# Nanobody mutations against a Kaiserbacteria carrier domain

The target was a carrier domain-containing protein from Candidatus Kaiserbacteria bacterium, possibly one domain of a longer chain. The binder was a 120-residue nanobody.

Target sequence: MKSYDEIVSEVKELIALKFNFPLEEIQPSSNISTLAKDSIQLFELLLSFEQYYQMEAAYEDVVQMHTVEDVTKYLAKNKYGVTQ

Starting nanobody: EVQLVESGGGLVQPGGSLRLSCAASGFTSSPDVMAWFRQAPGKEREFVAESKRGGRTKYGASVVGRFTMSRDDSKNTVYLQMNSLRAEDTAVYYCAALNYLSNGGFAIYWGQGTLVTVSS

The predicted pose of the binder on its target:
């Protein structure tokens, strides 16, 4: 069973890895599109999340997720059935 | 040499249709992910559609219900059927192929693009 805090940590680590961005500068409130260099990085991040979590996110849900916290809440609810 | 070649772009009136093709060559097997992106003048490249090998097709919100992506793995070719075209669909359309790497990264290949102009 995965905790909400573990999901937050994993999301930050994936973003840091894929964007080559300092992990310590990523916060739950961070806007993911602002951290990305371009829209291609965002697409690659989506594929990385789907592969890591073994899931497919509906695109209409993806466009509503702006921050690290938004992604974490989505994963917590839709993959793990947990809340903050 | 890996190569992606888009075709089928052109000038079309609003409400019209076009079918784009992307032929992939130089791959030993069909790519893990095929995708369409587009870039309108003065804008960044935008996601249009993706098809994972064996998976579902996803669409961008601005095109869902109007565009249909299909994939022929035996020919390493993907298609984008674009219906009910609007002026805002005017863009260069790019095909992309992605293969997952064992290190968690991707090998990504891009085509040269094909221009679609929707104008009355």
């Amino acid at each position: 069973m995965k905790s909400y805090d573990e999901i937050v940590s994993e999301v930050k680590e994936l973003i840091a890895l894929k964007f080559n961005f300092p992990l310590e500068e990523i916060q739950p409130s961070s806007n993911i599109s602002t951290l990305a260099k371009d829209s291609i990085q965002l697409f690659e991040l989506l594929l990385s999340f789907e592969q890591y979590y073994q899931m497919e996110a509906a695109y209409e849900d993806v466009v509503q997720m702006h921050t690290v916290e938004d992604v974490t809440k989505y994963l917590a609810k839709n993959k793990y059935g947990v809340t903050q | 040499e890996v190569q992606l070649v888009e075709s089928g772009g052109g000038l079309v009136q609003p409400g019209g249709s076009l079918r784009l093709s992307c032929a992939a060559s130089g791959f030993t097997s069909s790519p893990d992910v095929m995708a369409w992106f587009r870039q309108a003048p003065g804008k960044e490249r935008e996601f249009v559609a993706e098809s994972k090998r064996g998976g579902r097709t996803k669409y961008g919100a601005s095109v869902v219900g109007r565009f249909t992506m299909s994939r022929d793995d035996s020919k390493n070719t993907v298609y984008l059927q674009m219906n009910s075209l609007r002026a805002e669909d005017t863009a260069v359309y790019y095909c992309a192929a992605l293969n997952y790497l064992s290190n968690g990264g991707f090998a990504i290949y891009w085509g040269q693009g094909t221009l679609v102009t929707v104008s009355s």

The site was largely helical, with hydrophobic target residues I40, F43 and L47 among the polar E44, S48, E50 and Q51. It also took in K18 and a loop carrying E56, A57 and A58. Numbering is sequential along each chain and follows no antibody scheme.

All structures, and every gain, loss or tie described here, were computed rather than measured. Each candidate was built on the best design so far and compared with it. Mutations always refer to the binder.

## Candidate 1: Y100→Q

With Y100→Q in CDR3, the design came out behind in the prediction. Tyrosine had rested against target Q51, and glutamine kept that contact while adding a hydrogen bond. A bond between flexible amides competes with water and may not have made up for the ring's broad surface. Y100 stayed.

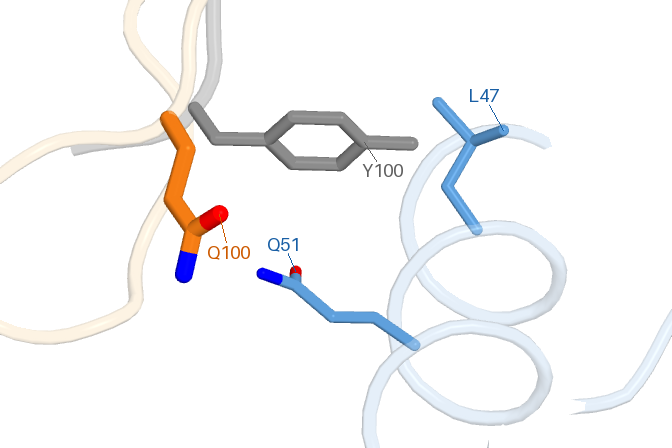
Y100→Q near target L47 and Q51, with the old side chain gray, the new one orange and target residues blue. Dashes in these pictures mark polar contacts in a single prediction; the text goes by what most predictions agree on, which may be fewer bonds.

## Candidate 2: K52→H

The modelled interface deteriorated with K52→H in CDR2. Lysine had formed a salt bridge with target E50, which a shorter, mostly neutral histidine would struggle to reproduce. H52 could not be placed reliably, however, so the cause remained uncertain. K52 was kept.

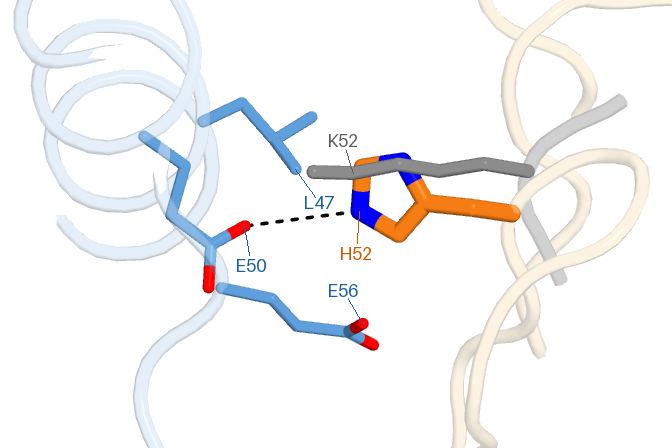
K52→H with target L47, E50 and E56.

## Candidate 3: Y100→L and F106→H

Two CDR3 mutations, Y100→L and F106→H, together fell behind in the prediction. Leucine still lay against target Q51. F106 had covered target E44, L47 and S48, whereas histidine retained only L47 and hydrogen-bonded to K18. Reduced coverage of the helix was a plausible cost, but either mutation could have contributed. Neither was kept.

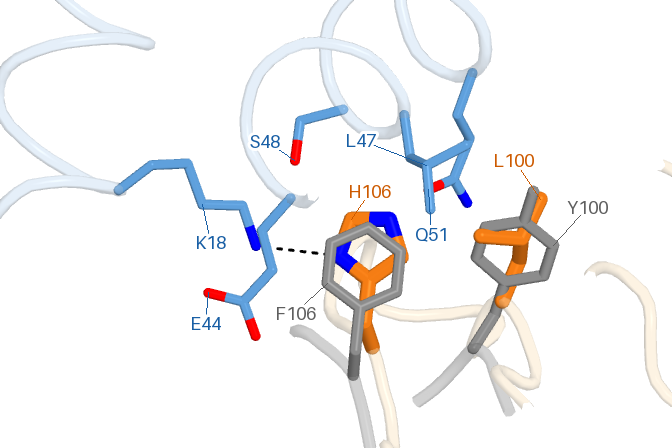
Y100→L and F106→H with target K18, E44, L47, S48 and Q51.

## Candidate 4: G104→F and F106→Y

Pairing G104→F with F106→Y in CDR3 made the modelled interface deteriorate. F104 preserved glycine's backbone hydrogen bond to target K18 and added side-chain contact with L14, L17, K18 and Y52. Y106 hydrogen-bonded to target E44 but left L47 and S48. Binder L98 also lost target F43, and binder I108 lost E44. These losses may have outweighed the new packing, and the pair was dropped.

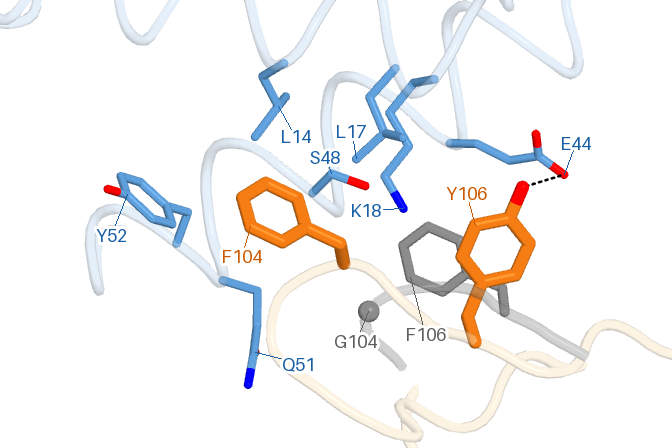
G104→F and F106→Y with target L14, L17, K18, E44, S48 and Y52.

## Candidate 5: E50→S, R56→F and L98→F

The combination of E50→S and R56→F in CDR2 with L98→F in CDR3 came out ahead in the prediction. Binder E50 had sat close to target E50, an unfavorable pairing of negative charges. Serine removed that charge and stayed against target F43.

R56 had only grazed target E56, while F56 made a backbone hydrogen bond to it and lay along E56, A57 and A58. F98 met target F43 and L47 as leucine had, now with an aromatic ring, and binder V33 gained contact with F43. Charge relief and fuller packing were both plausible contributors. All three mutations were carried forward.

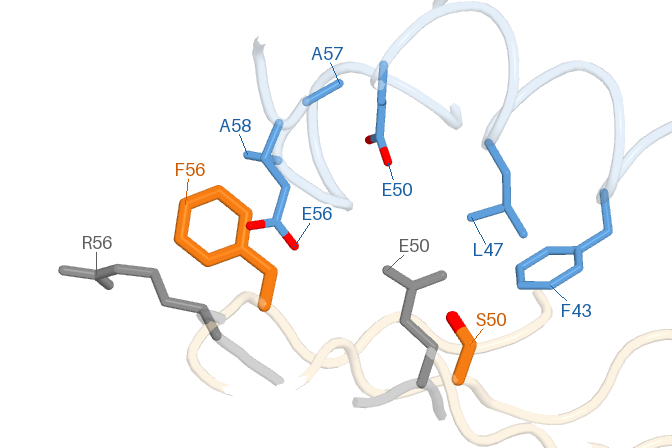
E50→S and R56→F with target F43, E50, E56, A57 and A58.

## Candidate 6: S50→F, Y100→F and I108→T

The modelled interface deteriorated when S50→F in CDR2 was joined by Y100→F and I108→T in CDR3. F50 reached target L47 as well as F43, but binder V33 and A35 both lost F43, suggesting crowding. F100 remained against target Q51, while the smaller T108 kept little of isoleucine's contact with E44. Binder F56 also lost its backbone hydrogen bond. The set was discarded.

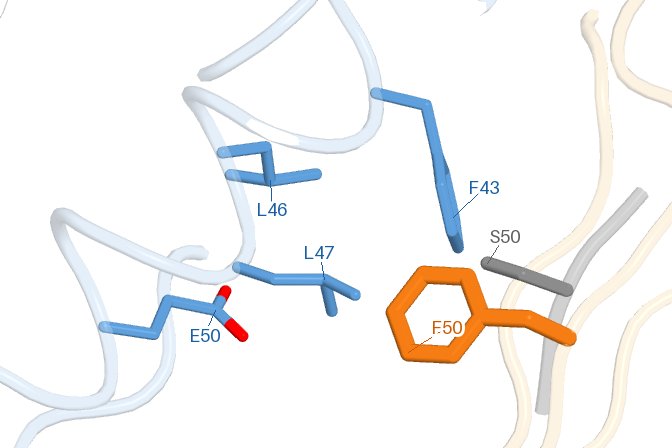
S50→F with target F43, L46, L47 and E50.

## Candidate 7: T57→A

T57→A in CDR2 left the prediction about level. Threonine had made no consistent target contact, and alanine only brushed target Y59. Neighboring binder F56 lost its packing along target E56, A57 and A58 without an evident penalty, hinting that this packing mattered little. T57 was retained.

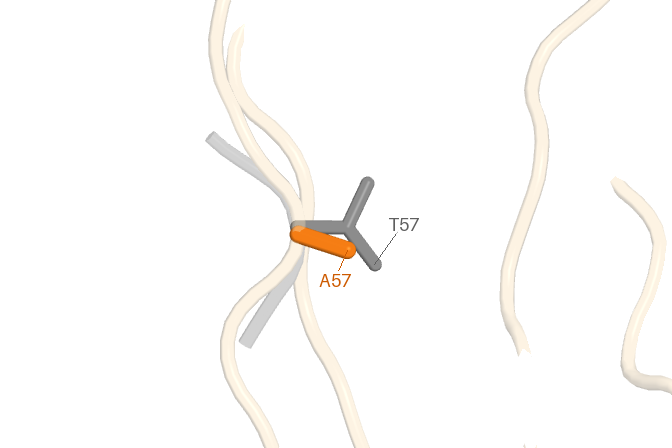
T57→A, with no target residue near enough to be drawn.

## Candidate 8: F56→Y, K58→Q and F106→N

F56→Y and K58→Q in CDR2, with F106→N in CDR3, put the design behind in the prediction. Y56 lost the backbone hydrogen bond to target E56 and the contact with A58. K58 had touched target L46, formed salt bridges with E50 and E56, and hydrogen-bonded to the A57 backbone. Glutamine exchanged these for contact with A58 and Y59 and a bond to the Y59 backbone.

The small, polar N106 merely skimmed the helix where phenylalanine had covered target E44 and L47. Binder F47 and A61 gained contacts at target Y59 and E60 respectively, while binder V64 lost Y59. No single cause could be separated, and none of the mutations was kept.

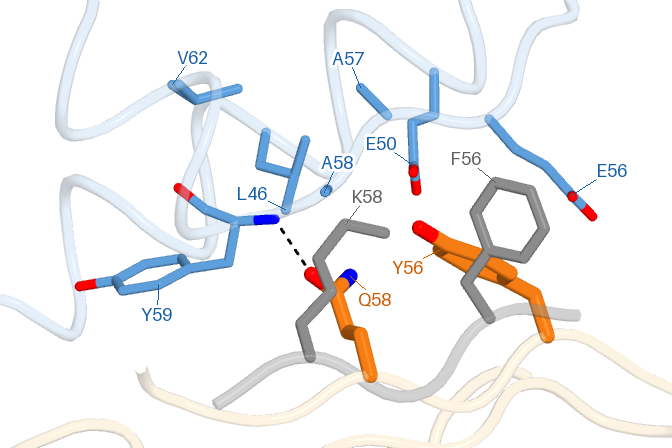
F56→Y and K58→Q with target L46, E50, E56, A57, A58 and Y59.

## Candidate 9: F56→R

Restoring the original CDR2 residue with F56→R made essentially no difference to the prediction. Arginine kept the backbone hydrogen bond and contact with target E56, but gave up A57 and A58. The ring therefore seemed dispensable, pointing to S50, F98 or both as the source of candidate 5's gain. F56 stayed in the best design so far.

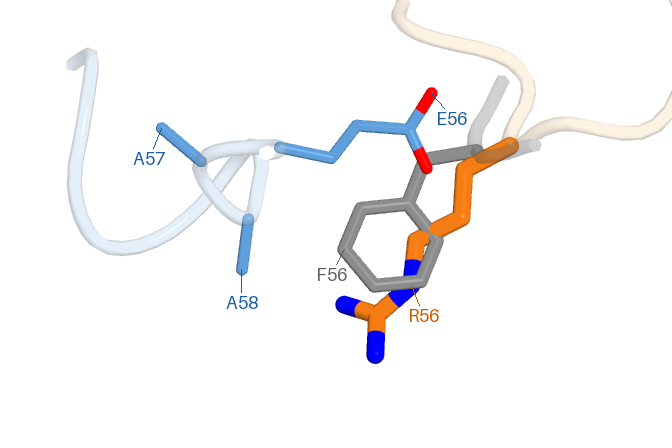
F56→R with target E56, A57 and A58.

## Candidate 10: A35→V and K58→R

With A35→V in CDR1 and K58→R in CDR2, the modelled interface deteriorated. Valine touched target F43 as alanine had. Arginine preserved lysine's interactions with target L46, E50 and the A57 backbone, but lost the salt bridge to E56. Binder F56 lost target A58, while binder A61 gained a backbone hydrogen bond to target Y59. Both side chains were bulkier and may have fitted less well, although the contacts gave no clear explanation. Both were dropped.

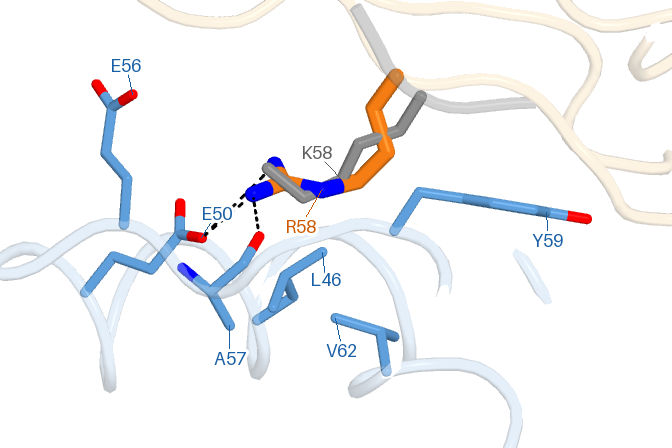
K58→R with target L46, E50, E56, A57 and Y59.

## Candidate 11: V33→M and S50→F

V33→M in CDR1 plus S50→F in CDR2 came out far behind in the prediction. Valine had lain against target F43 and L47, but methionine only grazed L47. F50 again reached both residues, and binder A35 again lost F43. The salt bridge from binder K52 to target E50 also disappeared. Both candidates carrying F50 had displaced neighbors from F43, suggesting limited room there, though F50 was never tried alone. V33 and S50 remained.

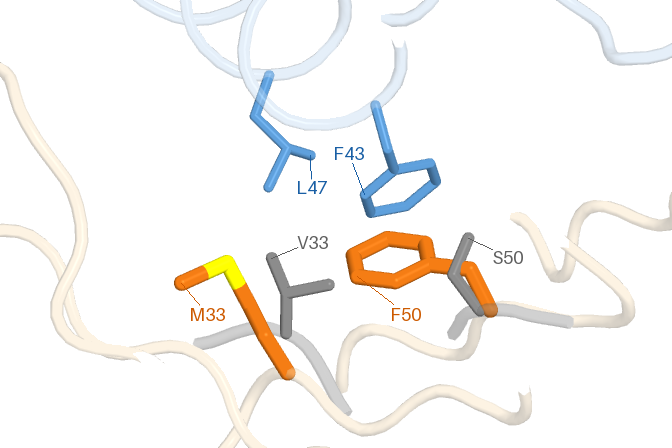
V33→M and S50→F with target F43 and L47.

## Candidate 12: K52→P, F56→R and F106→W

The prediction held roughly steady with K52→P and F56→R in CDR2 and F106→W in CDR3. Proline gave up the salt bridge to target E50 and scarcely reached E56, while R56 again kept only E56. Tryptophan preserved the packing against target E44 and L47 and added a hydrogen bond to S48.

Binder K58 lost its salt bridge to target E56, and binder Y59 and A61 gained backbone hydrogen bonds to target Y59. Gains may have offset losses, or the salt bridges may have contributed little. The set was not adopted.

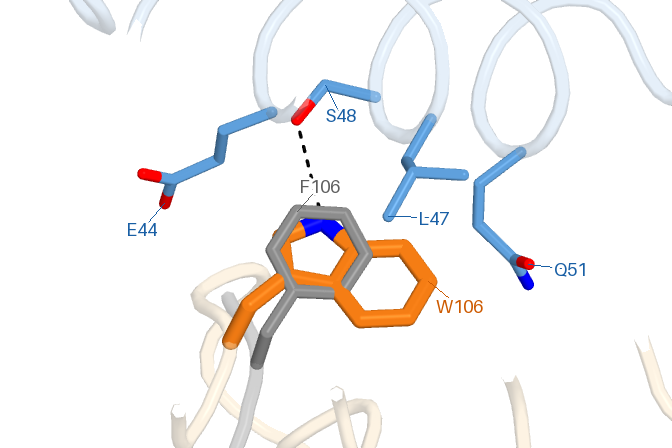
F106→W with target E44, L47, S48 and Q51.

## Candidate 13: K58→H and F106→W

The modelled interface improved with K58→H in CDR2 and F106→W in CDR3. Histidine lacked lysine's salt bridges, but kept target L46 and the hydrogen bond to the A57 backbone, and added packing against target Y59 and V62. W106 covered target E44, L47 and S48 and hydrogen-bonded to E44. Binder A35 lost target F43.

Both new side chains combined a flat ring with a hydrogen-bond donor, which plausibly suited these partly polar surfaces. Their individual shares were unresolved, and both were carried forward.

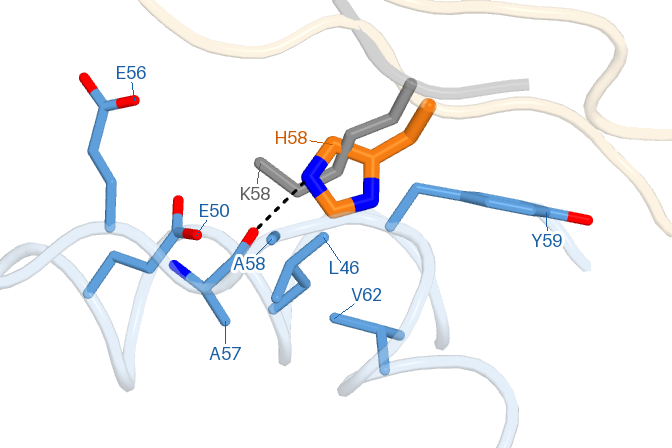
K58→H with target L46, E50, E56, A57, Y59 and V62.

## Candidate 14: Y59→S and G105→L

Y59→S in CDR2 together with G105→L in CDR3 came out behind in the prediction. Binder Y59 had leaned against target Y59, which serine hardly reached. Leucine added only a glancing contact with target K18, where glycine had made no consistent contact.

Binder H58 lost target V62, F56 lost A58, and W106 lost its hydrogen bond to E44. Binder A35 regained target F43, and K52 and H58 formed polar interactions with target E56 and E50 respectively, but these apparently did not compensate. The pair was discarded.

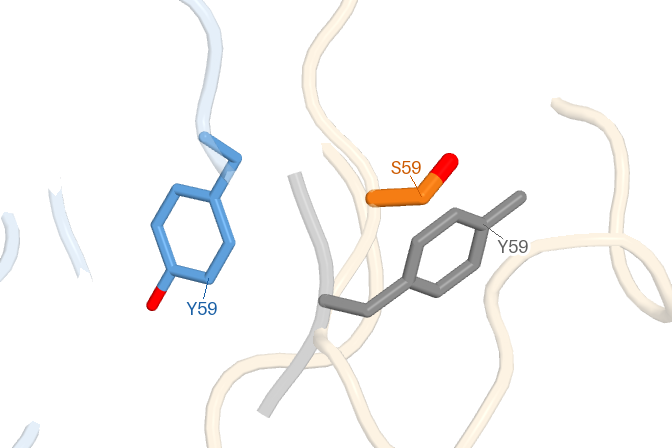
Y59→S in the binder beside target Y59.

## Candidate 15: G104→L

G104→L in CDR3 moved the design ahead in the prediction. In the best design so far, glycine had only brushed target Q51. Leucine made a backbone hydrogen bond to target K18 and settled against S48, Q51 and Y52. Binder W106 shifted its hydrogen bond from target E44 to S48, losing its packing against S48. The nonpolar side chain probably filled space that glycine had left open, and L104 was carried forward.

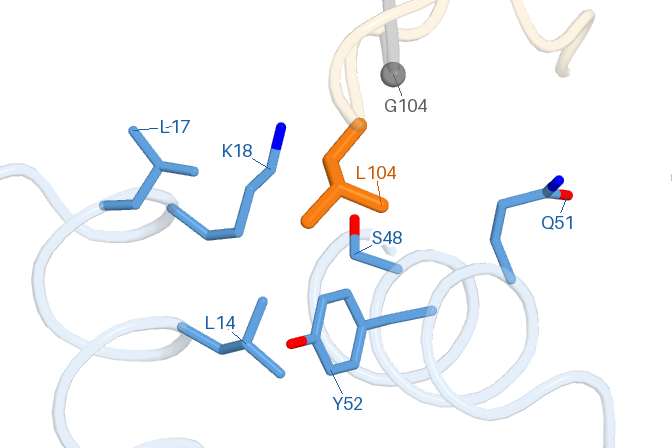
G104→L with target L14, L17, K18, S48, Q51 and Y52.

## Candidate 16: L104→R

The modelled interface deteriorated with L104→R. Arginine held no consistent target contact, losing both the backbone hydrogen bond to K18 and the packing against S48, Q51 and Y52. A long, positive side chain was probably ill suited to a partly hydrophobic patch beside a lysine. L104 stayed.

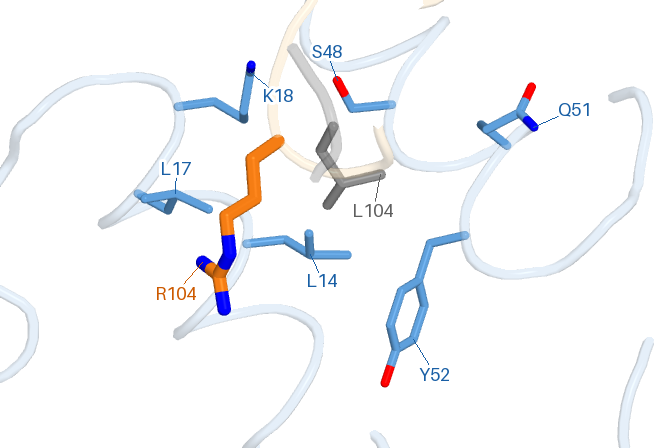
L104→R with target L14, L17, K18, S48, Q51 and Y52.

## Candidate 17: L104→V

L104→V came out behind in the prediction. Valine kept none of leucine's contacts consistently, and binder W106 lost its hydrogen bond to target S48. Hydrophobicity alone seemed insufficient: valine is shorter and branches closer to the backbone, which may have limited its reach or altered the loop. Leucine was retained.

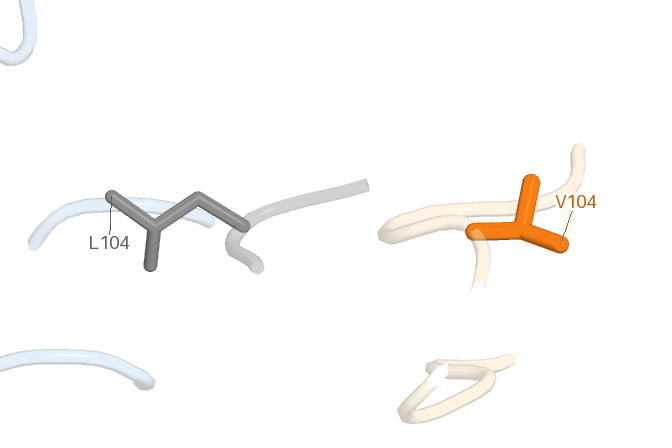
L104→V with the old binder overlaid on the new pose and no target residue near enough to be drawn.

## The final design

Candidate 15 was the best overall, carrying E50→S, R56→F, K58→H, L98→F, G104→L and F106→W. It came out far ahead of the starting nanobody in the prediction, with a confidently modelled interface.

Final nanobody: EVQLVESGGGLVQPGGSLRLSCAASGFTSSPDVMAWFRQAPGKEREFVASSKRGGFTHYGASVVGRFTMSRDDSKNTVYLQMNSLRAEDTAVYYCAAFNYLSNLGWAIYWGQGTLVTVSS

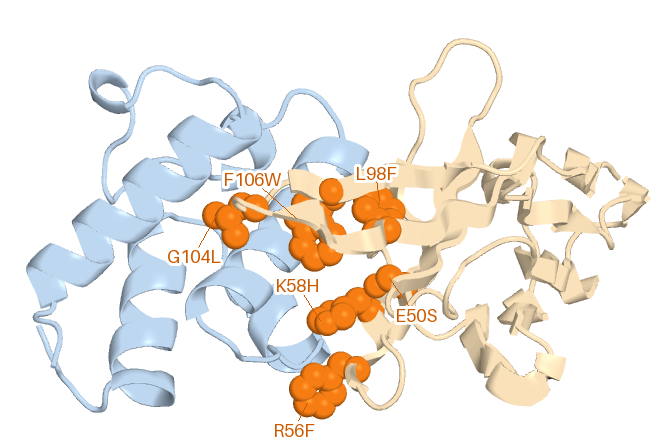
The final complex, with the target pale blue, the binder pale orange and side chains that differ from the start shown as orange spheres.

## What this target wants from a binder

The predictions favored a closely fitted, largely nonpolar surface around target F43, supplied by binder V33, A35, F37, F47, S50 and F98, with V33 and F98 also meeting L47. A small, uncharged residue at binder position 50 suited the neighborhood of target F43 and E50. Framework residues F37, R45 and W110 covered target I40, and R45 and F47 made backbone hydrogen bonds to S39, although these positions were never varied.

In CDR3, the clearest single preferences were leucine at 104, against target S48, Q51 and Y52, and tyrosine over glutamine at 100, against Q51. The favored design also had rings able to donate hydrogen bonds: W106 over target E44 and L47, and H58 among target L46, A58, Y59 and V62. These two were supported as a pair. Binder position 56 accepted phenylalanine or arginine, and position 57 threonine or alanine.

The predictions disfavored arginine or valine at binder position 104 and histidine at 52. On the weaker evidence of combined mutations, they also argued against a negative charge or bulky ring at 50, extra bulk at 33 and 35, and histidine, asparagine or tyrosine at 106. Overall they favored side chains that fitted without displacing their neighbors, and an added hydrogen bond alone did not ensure a better modelled interface.